# Recognition of the lipoprotein Blc by a nanobody

The target is the outer membrane lipoprotein Blc from Silvimonas, or possibly one domain of it: MRCIRYVCWLMLLAPGAFADPVQSVPLLEVDRYLGTWYEIGHLPMFFQRNCVSDTTAQYSKNADGTIAVTNTCRHEDRQLDTAHGTASVMPNSGNARLKVQFFWPFNGDYWVIGLAPDYHWALVGSPNNKYLWLLSRSPTLAQTDVDTALQIARRQGYDLDKFIYTPHSDR

The starting nanobody, numbered sequentially rather than by an antibody scheme: QVQLQESGGGLVQPGGSLRLSCAASGTTIEDDVLGWYRQAPGKERELVASIMDDGDTNYAESVEGRFTISRDNVKNTLYLQMNSLKPEDTAMYYCRDFDTDSWGQGTQVTVSS

The predicted pose of the binder on its target:
Amino acid sequence: MRCIRYVCWLMLLAPGAFADPVQSVPLLEVDRYLGTWYEIGHLPMFFQRNCVSDTTAQYSKNADGTIAVTNTCRHEDRQLDTAHGTASVMPNSGNARLKVQFFWPFNGDYWVIGLAPDYHWALVGSPNNKYLWLLSRSPTLAQTDVDTALQIARRQGYDLDKFIYTPHSDR
Amino acid sequence: QVQLQESGGGLVQPGGSLRLSCAASGTTIEDDVLGWYRQAPGKERELVASIMDDGDTNYAESVEGRFTISRDNVKNTLYLQMNSLKPEDTAMYYCRDFDTDSWGQGTQVTVSS
Repeated sequence: MRCIRYVCWLMLLAPGAFADPVQSVPLLEVDRYLGTWYEIGHLPMFFQRNCVSDTTAQYSKNADGTIAVTNTCRHEDRQLDTAHGTASVMPNSGNARLKVQFFWPFNGDYWVIGLAPDYHWALVGSPNNKYLWLLSRSPTLAQTDVDTALQIARRQGYDLDKFIYTPHSDR
Repeated sequence: QVQLQESGGGLVQPGGSLRLSCAASGTTIEDDVLGWYRQAPGKERELVASIMDDGDTNYAESVEGRFTISRDNVKNTLYLQMNSLKPEDTAMYYCRDFDTDSWGQGTQVTVSS
């Protein structure tokens, strides 16, 4: 009888193991973030449906203070495909939340939710848990860093069952 | 299998209204990127309205202020409310789900004086 009451009481107090809200890093130093990033992997994204390898992002500062975005990937026919966009930093986000505009009418939220202290990898997600990218300064990333980044994503409610690792031909 | 089924097209007078529906089956559209395209005779198919995964909407300049895209996640249905219709809105209207790369078969809208 005592165990039955305690078990029912514990079941009513079910663990609050909900995923954490998506949270960007407190500060992104934009000048350190610029340059080339190699995609290590991502959650499915319809813009990338035809991308099979060698996915990179290039960030540079525009004269108006926005960030130029150049995304490149290789298609199955081995041709490189390049898309251009513009990113704007959201106010009061420590520069870690951006809005990216690609070609009209497509835009997206770009939240840096994980970042190596030396900026050698970054984890980027959308606040609705739909999109996720693991980025690295080199075409490979140590498994311990991959595990660290993906645990951040898992804690914040991203479903990694569909995570796709990106091949790079120069590694 | 994913299917998209449009309905609600028809003949309407200038200044009239129509509501198009796009019922989805074989997938849920709740977080999908969706759009309405139209194709007038002799013209290329053009995107007229889109709704992003986060609910942000965008409209072609030619329809802004007159058309409204929305979705009902309970009914798994995308809508296009078309008000103040003009003869130049005459076209075959298609819904698209970008995530599944799926198209509907289209519904005809005809605006004639």

Every structure and every effect on binding described here comes from computation, not experiment.

## CDR3 and the target's basic residues

The first design makes two substitutions in the binder's CDR3, D99R and D101R. D99 forms a salt bridge with target K130 and a backbone hydrogen bond to target R49, against which D101 rests. The calculation strongly disfavors the pair. No reliable binding pose emerges, but arginines facing two basic side chains would probably be repelled.

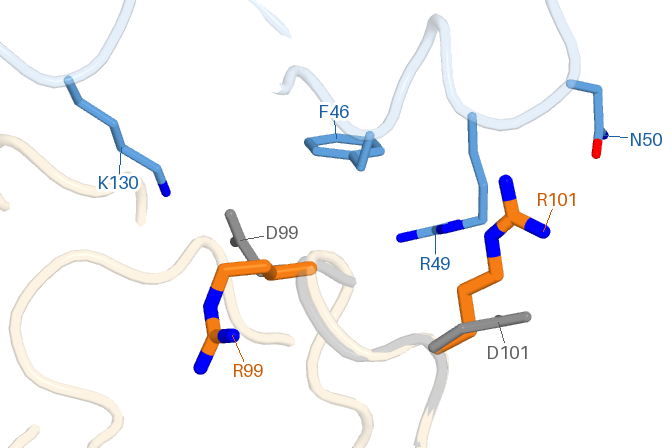
D99R and D101R, overlaid on the earlier pose near target R49 and K130, with old side chains gray, new ones orange and target residues blue. These views use one predicted model apiece and draw its polar contacts as dashes; the discussion ignores those that don't recur across predictions.

Again from the starting sequence, D99N removes the charge that pairs with target K130, while D53T replaces a CDR2 aspartate that hydrogen-bonds to target N128 and lies against K130 and Y131. The predicted loss is large, and this design cannot be placed with confidence either. Removing negative charge around target K130 is a plausible cause, though the substitutions cannot be separated.

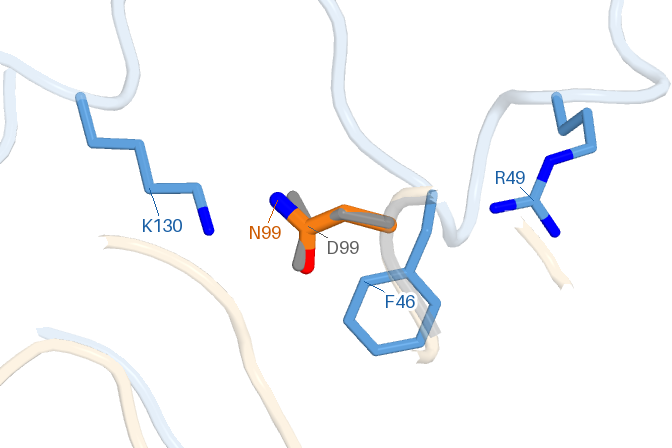
D99N, overlaid on the earlier pose beside target F46, R49 and K130.

## CDR2 and the aromatic surface

N58L and F98N come next. In CDR2, N58 touches target P105 and hydrogen-bonds to its backbone; in CDR3, F98 sits against target F46 and F106. The result is a large predicted loss. L58 reaches target W104 and P105, while N98 keeps target F46 and the backbone bond to R49 but loses F106. A small amide probably covers these rings poorly, although the leucine may share the blame.

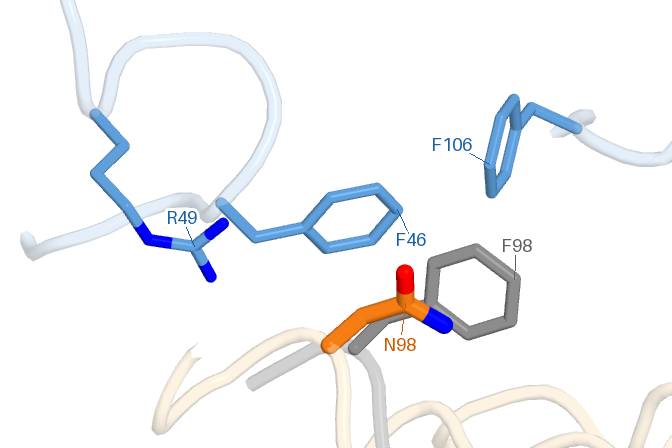
F98N beside target F46, R49 and F106.

D53I replaces the hydrogen-bond partner of target N128, and Y59M alters a CDR2 residue that only grazes target W104. This design is heavily disfavored. M59 stays peripheral, and I53 retains only target Y131. The lost polar contact likely matters, and a new salt bridge from binder D32 to target K130 does not rescue the design.

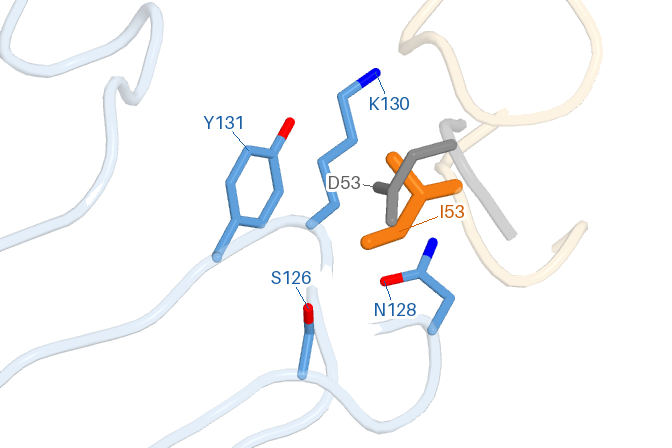
D53I among target S126, N128, K130 and Y131.

D56L and N58I replace two polar CDR2 residues, which respectively form a salt bridge with target K99 and a hydrogen bond to the backbone of target P105. A large loss is predicted. I58 lies against target W104 and P105, and binder D101 gains a salt bridge to target R49, but L56 finds no lasting partner. The added hydrophobic surface apparently cannot repay the polar contacts given up.

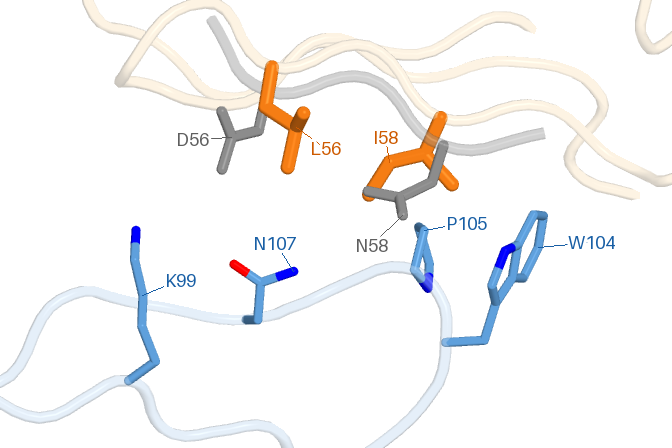
D56L and N58I near target K99, W104, P105 and N107.

## CDR1 and CDR3 beside target K130 and R49

D31M changes a CDR1 residue whose only contact is a backbone hydrogen bond to target K130. It is favored by the calculation and becomes the running best. M31 keeps that bond and also lies along target N128 and K130. The flexible methionine probably adds useful packing, since even lysine offers a nonpolar stem.

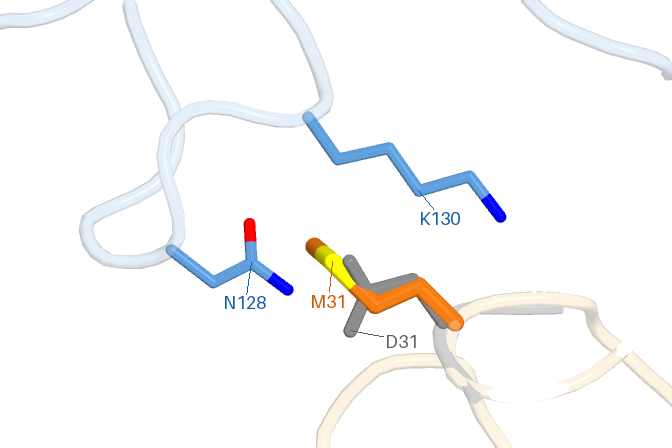
D31M beside target N128 and K130.

With M31 in place, T100S and D101Y alter CDR3, where T100 brushes target R49 and D101 rests on it. The outcome is a predicted loss. S100 has no steady contact, and although Y101 touches target F46 and R49, binder F98 and D99 both lose their backbone bonds to that arginine. The bulky ring may shift the arginine or the loop.

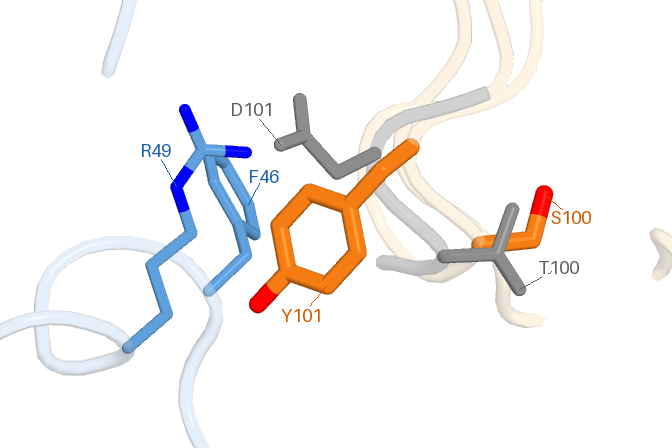
T100S and D101Y near target F46 and R49.

## The surface from target W104 to Y131

Y59I on its own replaces the tyrosine at the fringe of target W104. Predicted binding is essentially unchanged, and the substitution is not kept. I59 is just as marginal, though binder N58 now touches target W104, so position 59 seems not to need a ring.

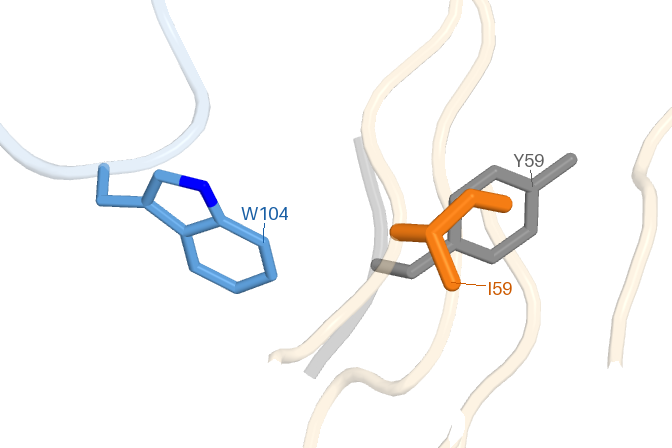
Y59I next to target W104.

S50M and D54Y enlarge two CDR2 residues. S50 scarcely reaches target P105, and in the running best D54 sits near the like-charged target D109. The calculation disfavors the design. Yet M50 meets target P105, Y54 hydrogen-bonds to target N107 and lies against it and G108, and binder D53 gains a bond to target Y131. These contacts do not explain the loss.

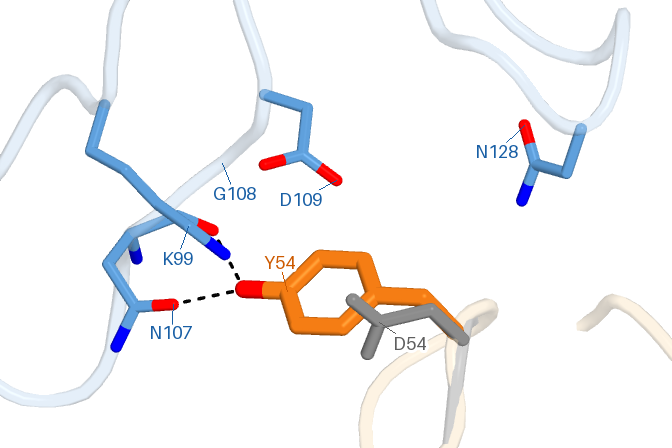
D54Y among target K99, N107, G108 and D109.

D54H replaces the same aspartate near target D109, this time with Y59S at the edge of target W104. A predicted gain makes this the running best. H54 touches and hydrogen-bonds to target N107, while S59 remains peripheral. Binder D53 adds a bond to target Y131, and binder N58 reaches target W104. Relief of charge repulsion may contribute, but neither substitution is isolated, and removing that charge is not enough in the S50M, D54Y design.

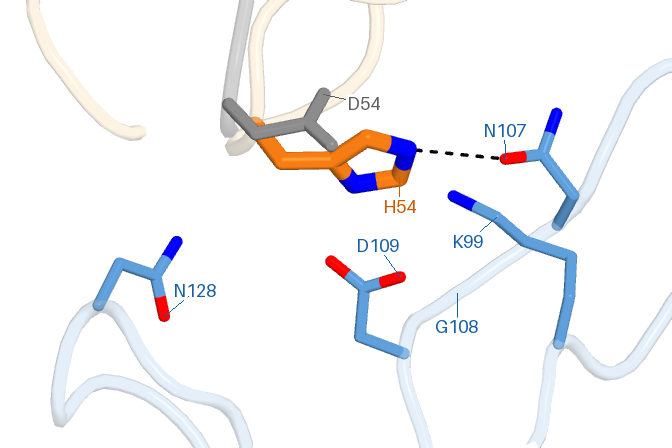
D54H among target K99, N107, G108 and D109.

On this background, N58I is paired with T100W. N58 contacts target W104 and P105 and bonds to the proline's backbone, whereas T100 hardly meets target R49. The pair brings a predicted loss. I58 keeps the packing without the bond, W100 stays marginal, and binder S50 loses its contact with target P105. Isoleucine may fit poorly here, but the tryptophan could also be responsible.

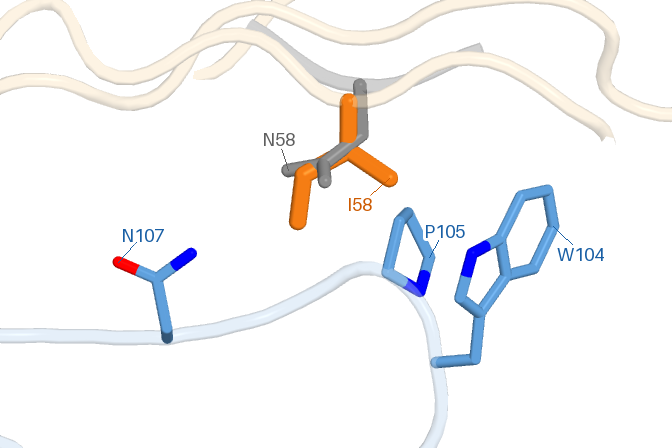
N58I beside target W104, P105 and N107.

D32E lengthens a CDR1 acid that only skims target K130. The calculation is indifferent, and D32 stays. E32 makes the same glancing contact, so the extra reach appears to go unused.

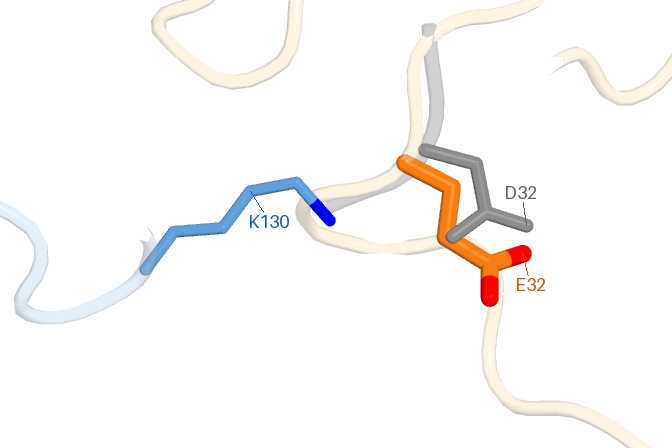
D32E near target K130.

D53E lengthens the acid that bonds to target N128 and Y131 and rests against K130 and Y131, while S59N changes the residue skirting target W104. This design is disfavored. N59 remains peripheral, and E53 keeps everything except the bond to target N128. The shorter aspartate probably has the better geometry for reaching both partners.

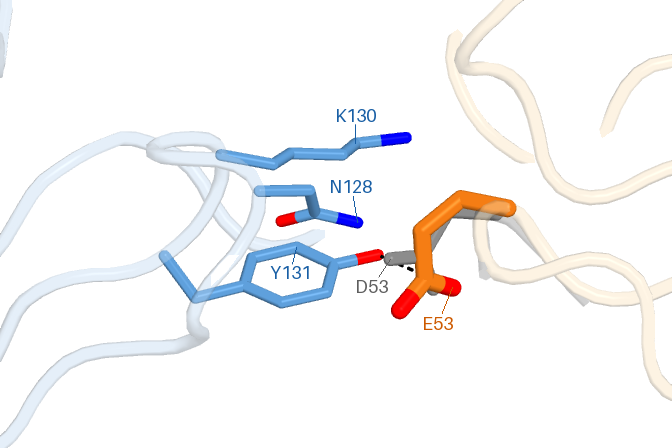
D53E among target N128, K130 and Y131.

## Around target W104, P105 and F106

N58T alone replaces the asparagine that touches target W104 and P105 and bonds to the latter's backbone. Predicted binding holds level, and the running best stands. T58 preserves the packing without the hydrogen bond. That bond therefore seems dispensable, and its loss alone is unlikely to explain the earlier designs with leucine or isoleucine here.

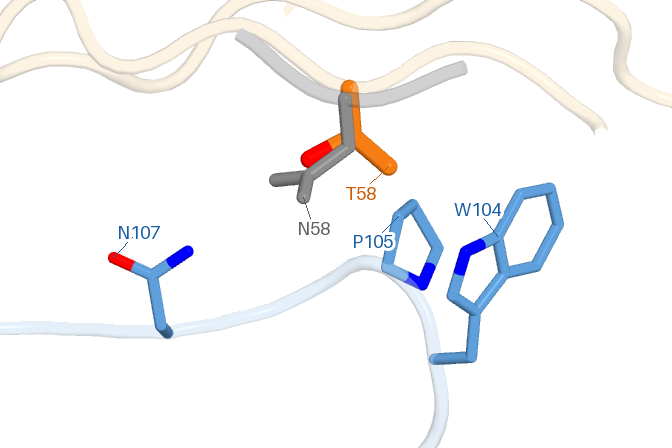
N58T beside target W104, P105 and N107.

S59Y restores tyrosine at the margin of target W104, and F98Y adds a hydroxyl to the ring lying on target F46 and F106. No appreciable change is predicted, and neither is carried forward. Y98 retains both ring contacts and the backbone bond to target R49, suggesting that either aromatic residue serves. Y59 stays marginal, and binder A60 loses touch with target W104.

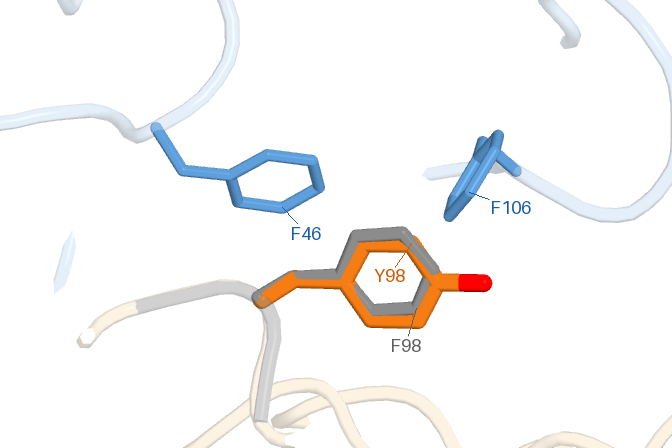
F98Y against target F46 and F106.

T57R and N58K introduce two positive charges into CDR2. T57 has no stable target contact, while N58 lies on target W104 and P105 and bonds to the proline's backbone. The calculation favors the design, which becomes the running best. K58 keeps the packing without the bond, and R57 finds no steady partner. Lysine's long stem may suit the two rings, but the contacts do not explain the gain or show which substitution supplies it.

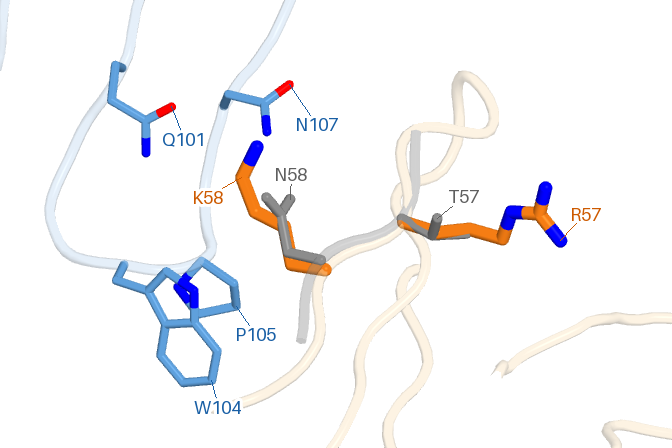
T57R and N58K near target Q101, W104, P105 and N107.

## The interface as a whole

The best design overall carries D31M, D54H, T57R, N58K and Y59S, with a confidently modelled interface and a large predicted gain over the start: QVQLQESGGGLVQPGGSLRLSCAASGTTIEMDVLGWYRQAPGKERELVASIMDHGDRKSAESVEGRFTISRDNVKNTLYLQMNSLKPEDTAMYYCRDFDTDSWGQGTQVTVSS

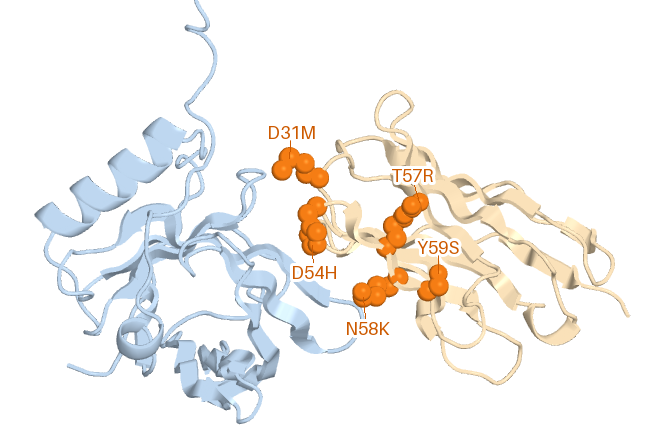
The final complex, with the target pale blue, the binder pale orange and the side chains that differ from the start as orange spheres.

The predictions favor a binder that covers the target's exposed rings while keeping polar partners beside them. Target F46 and F106 are met by phenylalanine or tyrosine at binder position 98, supported by binder V33 and M52. Target W104 and P105 are covered mainly by binder L47 and position 58, where asparagine and threonine perform alike and lysine is favored together with R57.

On the polar side, the favored designs keep D53 against target N128 and Y131, D99 paired with target K130, and the CDR3 backbone bonded to target R49. Methionine suits binder position 31, and in the best design H54 and D56 both hydrogen-bond to target N107. Binder position 59 appears tolerant, and position 32 accepts either acid.

The predictions argue against arginines at binder positions 99 and 101, replacing D53, a small polar residue at 98, and leucine or isoleucine at 56 and 58. Designs with M50 and Y54, with W100 or with Y101 also fare worse, even where they add contacts. Each of these cautions rests on paired substitutions, so it is firmer for the combination than for any single residue.